Researcher: Which surface of the target, a PqqD family protein from Phyllobacteriaceae, does this nanobody cover?

Target: MESNKYECVYRLANKDVASEEFDGEFVVLDLNNGRYYSMDGSAAIVWKALTEGSSPNHLAAACEDAGHFVPETIYGFCDQLESYGLLVPTTDRSDIALPLALAQAIRSKQLPPETTMFDDLAELMMADPIHEVDEAEGWPVRKPVPNGAAD

Starting nanobody: QVQLVESGGGLVQPGGSLRLSCAASGFILLILEWAWFRQAPGKEREGVSWLNSDDGSTTYVDSVKDRFTISRHNANNTVYLQMNMLKPEDTAIYYCAARILVRASGGVEGEHYWGQGTQVTVSS

This is the structural model for those sequences.
């Protein structure tokens, strides 16, 4: 059963996991536990492929004999993403071939996929609010940030 | 870099309505808070309304309660201010503000962003 998951479509584990791409890298927020993850290099390619509907098997096949690390490293990283609660396999078999650009990109990467985990998201989300309560106003008082607004 | 752009300002008669919009664009991980501020001629800038993105809670300055409604559309990174029963004292430049998690070197950080403002004039 678990080996069959590598042919399936993966999805974000739940509505409280958010992902954003910038410049070929990803930041993934886990609002359930106050962690976030940085993904670049081969990790970013794996994340993109999986979230766009390609399977771990498609990624592993792209690396077979042509990449700089063994295909089993792909499966281990996918298991890690699942163990962190970021992605889960569905029961739908993927028939979405890995896009050529991603296949070429993953083959060119010399380092296996890794992610960096940070556990201070809750602190970041609570720091430096726009407002604070003003007893006289009964209303949050903002901190000014000039952007051409003052005359 | 993140940019906030307001729209929907204009001239309206007393008792009328306007809906302001503010769209955030650029690299955005998560919008934590939205706010509307205003600055009337010769007065200091004041908070009008605030929205916490986490729990959806809202707050209003007393002078606009029951007339103004802040709301958001997450898919478009847009906040709105519905202004009903407008009065001449609501005449001001209205500013959108947001606290946004953005990518930074070595991780993420929260930053404040402000729009350029949109003029609302309530006059007969």
């Amino acid at each position: 059963m678990e080996s069959n998951k590598y042919e399936c479509v993966y999805r974000l584990a739940n509505k409280d996991v958010a992902s954003e791409e910038f410049d070929g890298e990803f930041v993934v927020l886990d609002l359930n536990n106050g962690r976030y993850y940085s993904m670049d290099g081969s990790a970013a390619i794996v994340w993109k492929a999986l979230t766009e509907g390609s399977s771990p098997n498609h990624l592993a096949a792209a690396c077979e004999d042509a990449g700089h690390f063994v295909p089993e490293t792909i499966y281990g990283f996918c298991d890690q993403l699942e163990s962190y609660g970021l992605l889960v396999p569905t029961t739908d078999r993927s028939d979405i071939a890995l896009p050529l650009a991603l296949a070429q990109a993953i083959r060119s990467k010399q380092l296996p996929p890794e992610t960096t985990m940070f556990d201070d998201l809750a602190e970041l989300m609570m720091a430096d609010p726009i407002h604070e309560v003003d007893e006289a106003e009964g209303w949050p008082v903002r901190k000014p940030v000039p952007n051409g607004a003052a005359d | 870099q993140v940019q906030l752009v307001e729209s929907g300002g204009g001239l309206v008669q007393p008792g009328g309505s306007l809906r302001l919009s503010c769209a955030a664009s650029g690299f955005i991980l998560l919008i934590l808070e939205w706010a509307w501020f205003r600055q009337a001629p010769g007065k200091e800038r004041e908070g009008v309304s605030w929205l916490n993105s986490d729990d959806g809670s809202t707050t209003y300055v007393d002078s606009v309660k029951d007339r103004f409604t802040i709301s958001r559309h997450n898919a478009n990174n847009t906040v709105y201010l519905q202004m009903n029963m407008l009065k001449p004292e609501d005449t001001a430049i209205y500013y959108c503000a947001a606290r946004i998690l953005v990518r930074a070197s070595g991780g993420v950080e929260g930053e404040h962003y402000w729009g350029q403002g949109t003029q609302v004039t309530v006059s007969s």

Modeller: It spans strands carrying F22, E25, V27 and Y36, a helix with L124 and M125, and loops running through I130 to W139. Numbering is sequential along each chain, without antibody conventions. All structures and binding effects here are computational predictions, not measurements.

Researcher: Take that nanobody as the template. Any binding benefit from L to Y at position 29, L to F at 30 and E to R at 33, all in CDR1?

Modeller: None; a large predicted liability. No reliable pose emerges. The template's leucines rest on target E20, V27, L29 and M125, while its E33 hydrogen-bonds to H131 and the I130 backbone. Added bulk or reversed charge could be responsible.

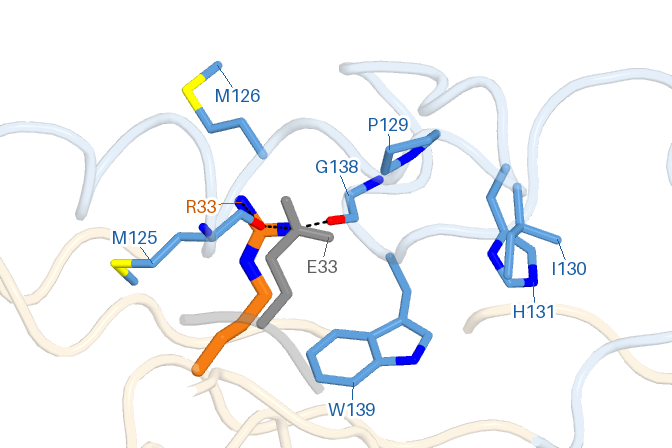
E to R at 33 near target I130 and H131, with old side chains gray, new ones orange and target residues blue throughout. Throughout, dashed lines are the polar contacts of just the one model drawn; the text counts only contacts that most of the models share.

Researcher: Do F to L at 27, E to P at 33 and CDR3's R to Y at 99 compromise recognition?

Modeller: Yes, severely in the prediction, which finds no dependable pose. The template's F27 touches target F22, and its R99 hydrogen-bonds to the M125 and A127 backbone. Tyrosine cannot reproduce arginine's multiple donors, and proline lacks glutamate's acceptors.

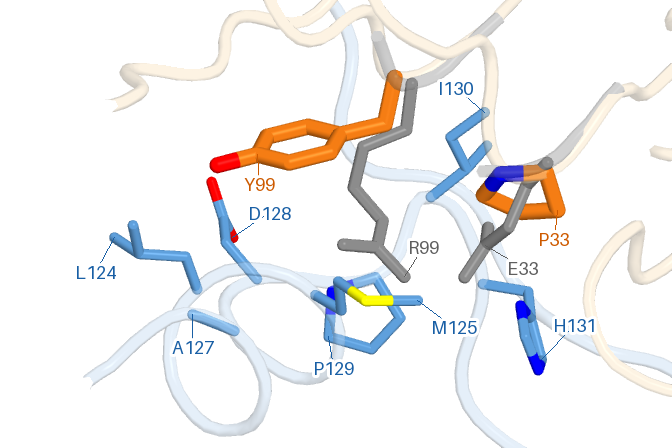
R to Y at 99 and E to P at 33, overlaid on the earlier pose near target A127 and I130.

Researcher: Is L to V at 29 with CDR3's R to K at 103 an improvement or a regression?

Modeller: A predicted improvement, giving a new template. The pose shifts, and valine trades target E20 and V27 for F22 and L29, a wholly hydrophobic pairing. Lysine preserves the salt bridge to target E25 and contact with F22 and V27. Either mutation could be responsible.

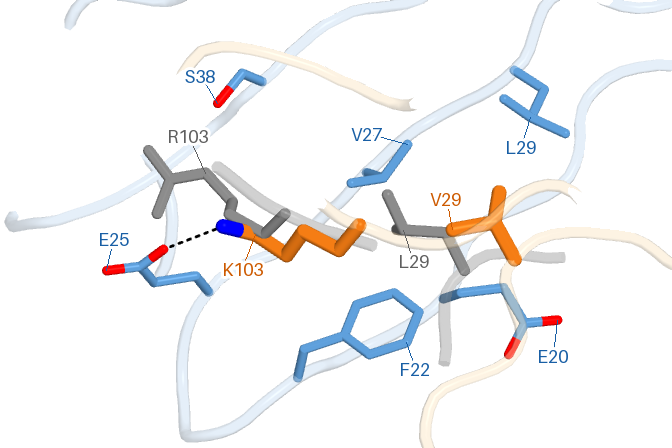
L to V at 29 and R to K at 103 beside target F22, E25 and L29.

Researcher: Does affinity rise with CDR3's G to A at 106, G to E at 107 and G to Y at 110?

Modeller: Yes, predicted affinity is enhanced, and this becomes the template. The glycines made little contact. Now the binder's A106 backbone hydrogen-bonds to target S38, E107 lies against F118, and Y110 covers A127 and D128, hydrogen-bonding to the latter. Replacing glycines may also steady the loop.

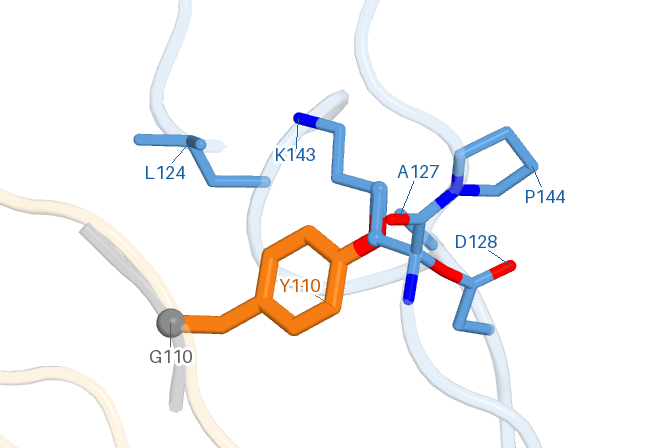
G to Y at 110 near target A127 and D128.

Researcher: Any benefit from E to Q at 33, CDR2's D to N at 54 and R to Y at 99?

Modeller: None; predicted binding is far poorer, with no trustworthy pose. The binder's D54 only grazed target M125, so I suspect changing the two residues that grip the backbone between M125 and I130.

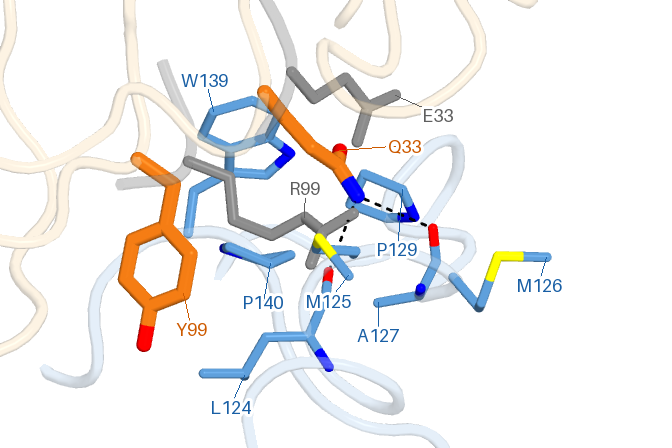
R to Y at 99 and E to Q at 33 near target M125, A127 and P129.

Researcher: Do R to F at 99 and L to M at 101, both in CDR3, compromise recognition?

Modeller: Yes, predicted recognition is plainly weaker. Phenylalanine touches target L124, P129 and W139 but cannot make arginine's hydrogen bonds. Methionine moves from target L124 to L29, Y36 and L121. The shifted binder also loses its backbone bonds to Y36 and S38, and the new packing apparently cannot compensate.

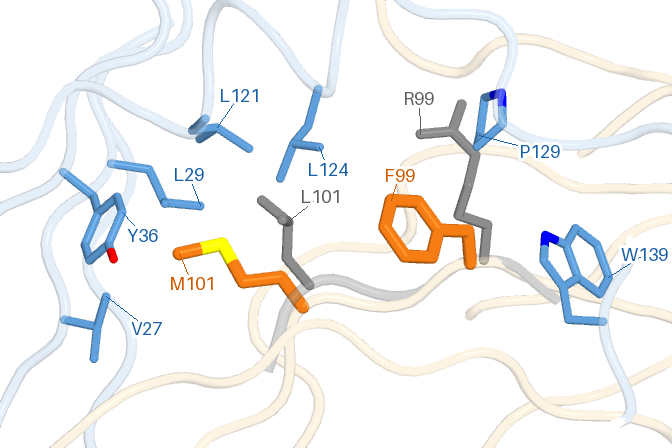
R to F at 99 and L to M at 101 among target Y36, L124 and P129.

Researcher: Improvement or regression for CDR1's F to L at 27, I to G at 28 and A to L at 35?

Modeller: A large predicted regression, without a settled pose. The template's F27 touches target F22 and D23, I28 contributes little contact, and A35 sits against I130. Leucine might crowd I130, while glycine might loosen the loop.

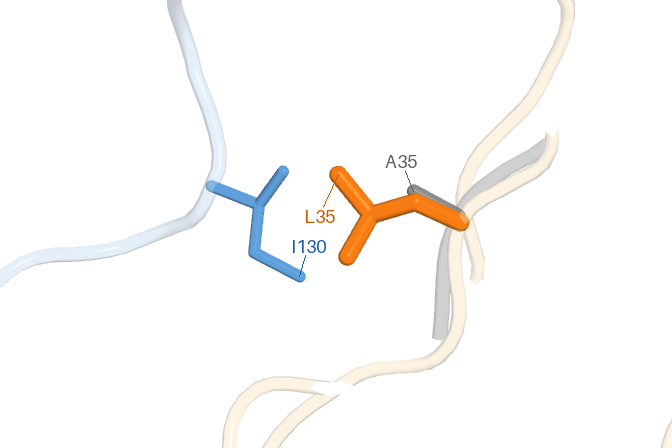
A to L at 35, overlaid on the earlier pose beside target I130.

Researcher: Is affinity enhanced by V to I at 29, R to H at 99 and CDR3's E to I at 109?

Modeller: No, predicted affinity falls sharply, and placement is uncertain. Isoleucine at 29 is a modest enlargement, and the binder's E109 only brushed target L124. Histidine may be too short for arginine's backbone bonds.

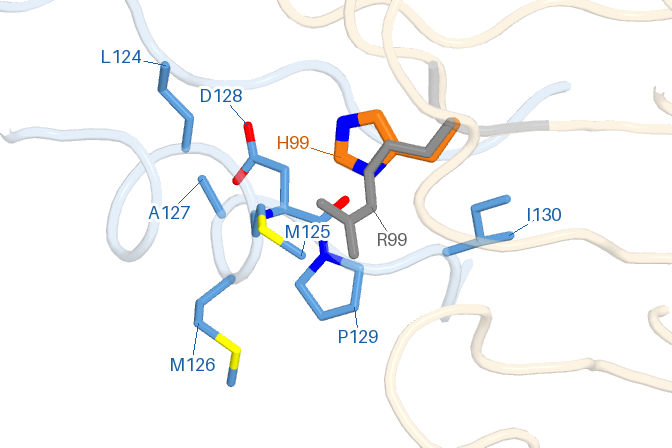
R to H at 99, overlaid on the earlier pose near target M125 and A127.

Researcher: Any benefit from E to R at 33 with Y to F at 110?

Modeller: None; a major predicted liability, with no credible pose. Phenylalanine lacks the hydroxyl for bonding to target D128. Arginine replaces an acceptor at the I130 backbone with a donor, and may repel the binder's own R99.

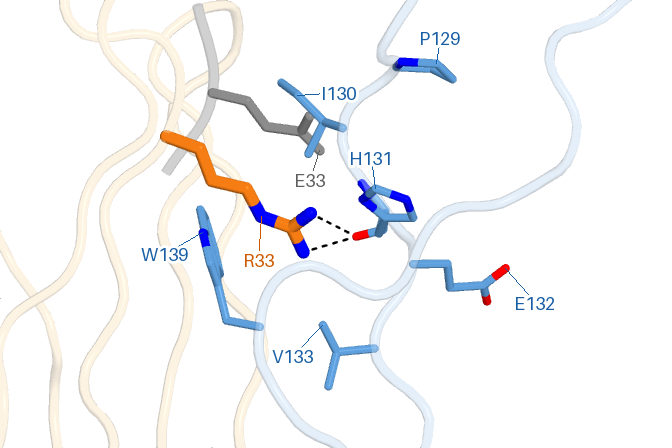
E to R at 33 near target P129, I130 and H131.

Researcher: Do I to M at 28 and K to I at 103 compromise recognition?

Modeller: Yes, greatly, according to the prediction. Methionine finds no lasting contact where isoleucine had little. The binder's I103 touches target E20, F22 and V27 but loses the E25 salt bridge, a likely cost. Binder V29 also leaves F22.

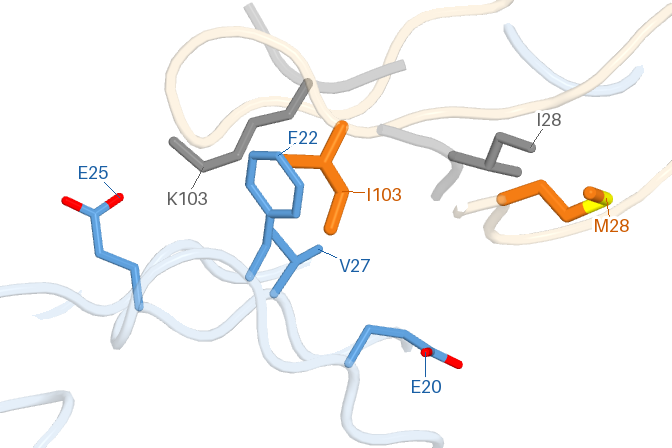
K to I at 103 and I to M at 28 near target F22 and E25.

Researcher: Are R to L at 99, V to L at 108 and E to Q at 109 an improvement or a regression?

Modeller: A steep predicted regression. The binder's L108 keeps valine's contacts with target V27 and Y36, and 109 had little to lose. But L99 makes no backbone bonds, and in the shifted pose binder H112 loses its bond to D128. Arginine's removal seems the likeliest cause.

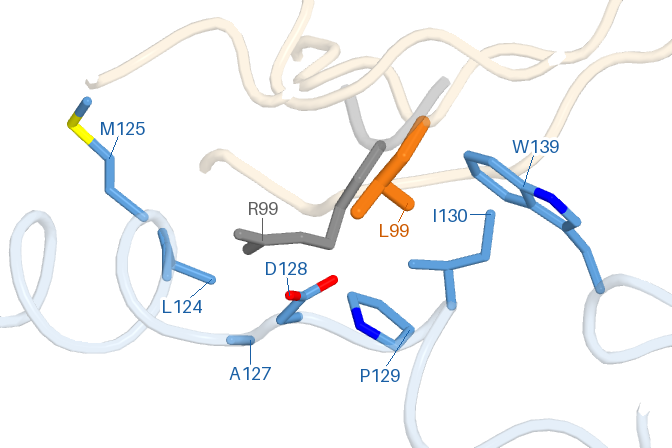
R to L at 99 near target A127, I130 and W139.

Researcher: Does affinity improve with V to I at 29, R to Y at 99 and K to L at 103?

Modeller: No, expected affinity is greatly diminished, and no convincing pose remains. This mutant removes both the arginine that bonds to the target backbone and the lysine paired with E25; either could matter.

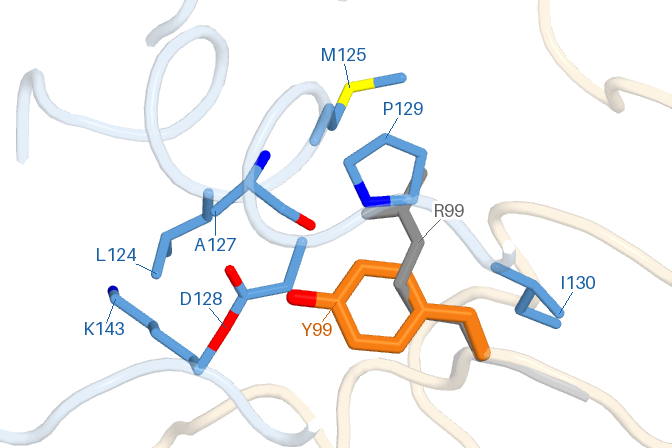
R to Y at 99, overlaid on the earlier pose near target M125 and A127.

Researcher: Any benefit from E to L at 33 and L to W at 101?

Modeller: None; modelled binding is much worse, with no reliable placement. Leucine cannot hydrogen-bond to target I130 as glutamate does, and tryptophan may be too large for the spot against L124.

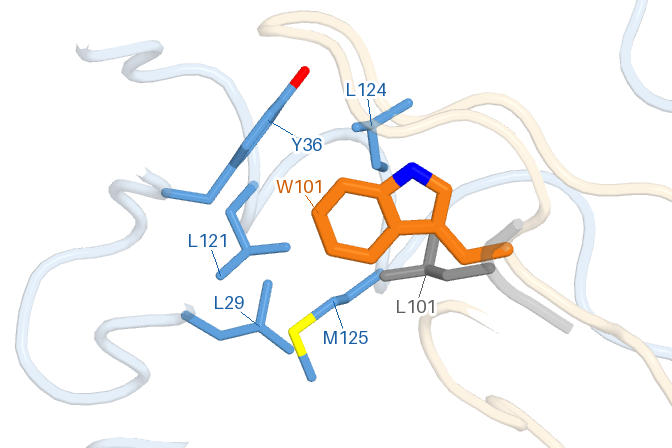
L to W at 101, overlaid on the earlier pose near target Y36 and L124.

Researcher: Do CDR1's L to S at 32 and CDR3's A to T at 97 and E to S at 111 compromise recognition?

Modeller: Yes, heavily in the prediction. Serine at 32 scarcely reaches target M125, which leucine covered, and serine at 111 gives up a salt bridge to R142. Position 97 remains marginal. The pose shifts, drawing binder Y110 off A127 and D128. These losses probably add up.

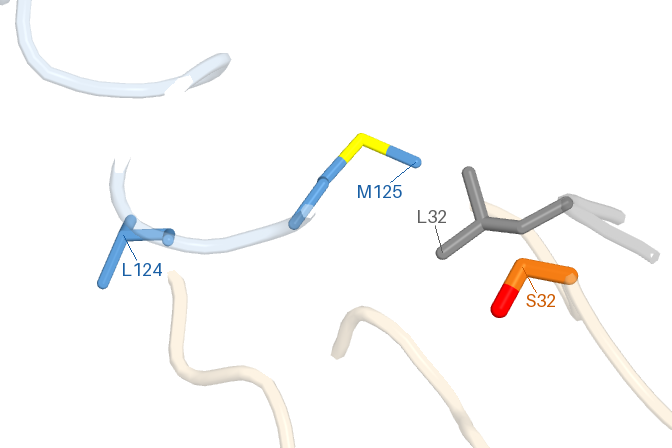
L to S at 32 beside target L124 and M125.

Researcher: Improvement or regression with V to I at 29, E to W at 33 and K to Y at 103?

Modeller: A large predicted regression. Isoleucine keeps valine's partners. Tyrosine swaps the salt bridge for hydrogen bonds to target E25 and S38, and tryptophan leaves I130 for P129 and W139. As the pose shifts, binder R99 loses both backbone bonds, suggesting that it depends on its surroundings.

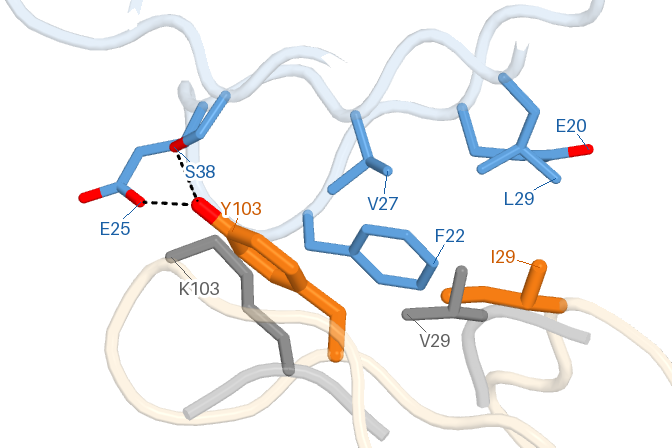
K to Y at 103 and V to I at 29 near target F22, E25 and S38.

Researcher: Is affinity enhanced by F to R at 27, CDR3's A to V at 98 and Y to M at 110?

Modeller: Yes, predicted affinity rises, making this the template. Arginine keeps contact with target F22 and adds a salt bridge to D23, a plausible source of the gain. Position 98 still only grazes I130. Methionine covers A127 and D128 without tyrosine's hydrogen bond, so that bond appears dispensable.

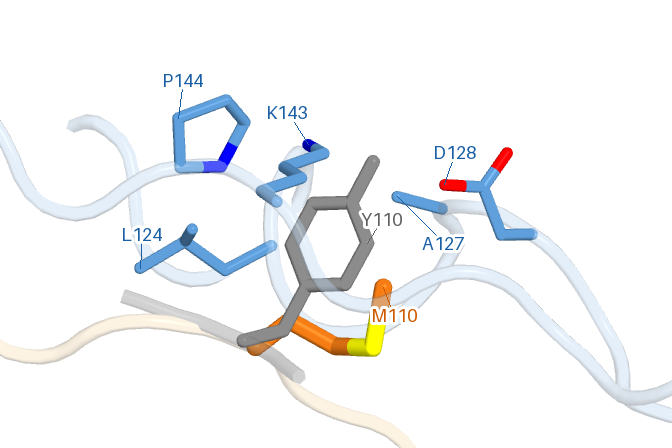
Y to M at 110 beside target A127 and D128.

Researcher: Any benefit from R to L at 27, L to M at 32 and E to P at 109?

Modeller: None; a large predicted liability, with no dependable pose. Leucine cannot pair with target D23, methionine may fit differently against M125, and proline could distort CDR3 even though glutamate there had no steady contact.

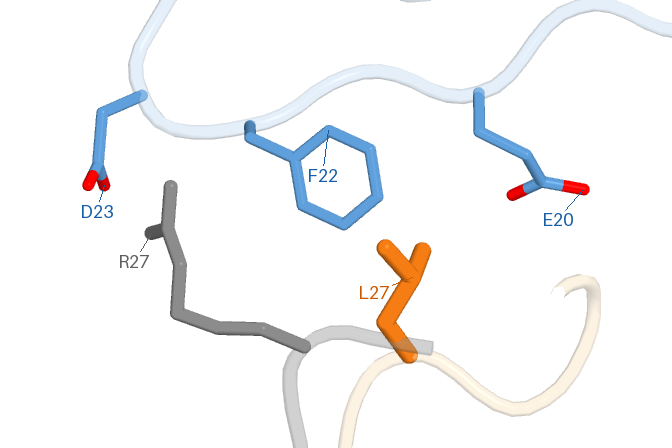
R to L at 27, overlaid on the earlier pose near target F22 and D23.

Researcher: Which design is best overall?

Modeller: The last template, predicted to bind far better than the start, with a confidently modelled interface. It carries R27, V29, V98, K103, A106, E107 and M110.

Its sequence: QVQLVESGGGLVQPGGSLRLSCAASGRIVLILEWAWFRQAPGKEREGVSWLNSDDGSTTYVDSVKDRFTISRHNANNTVYLQMNMLKPEDTAIYYCAVRILVKASAEVEMEHYWGQGTQVTVSS

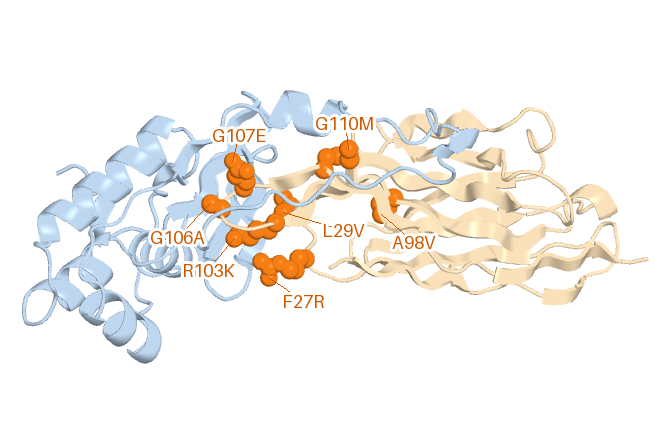
The whole final complex, with the target pale blue, the binder pale orange and side chains differing from the start as orange spheres.

Researcher: What does this target want from a binder?

Modeller: The predictions favor arginine at binder position 99 and glutamate at 33, bonding to the target backbone from M125 to I130. They favor positive side chains at 27 and 103, facing target D23 and E25. Moderate hydrophobic residues suit binder positions 29, 30, 32, 101, 108 and 110, and alanine suits 35 beside I130. The binder's backbone at 106 and 108 bonds to target S38 and Y36, while framework F37 and W114 cover W139.

Avoid exchanging the charged anchors for hydrophobic or aromatic residues, or shrinking binder L32. Every mutant altering 33, 99 or the charge at 103 is predicted to bind worse, though always alongside other mutations, so individual roles remain inferences.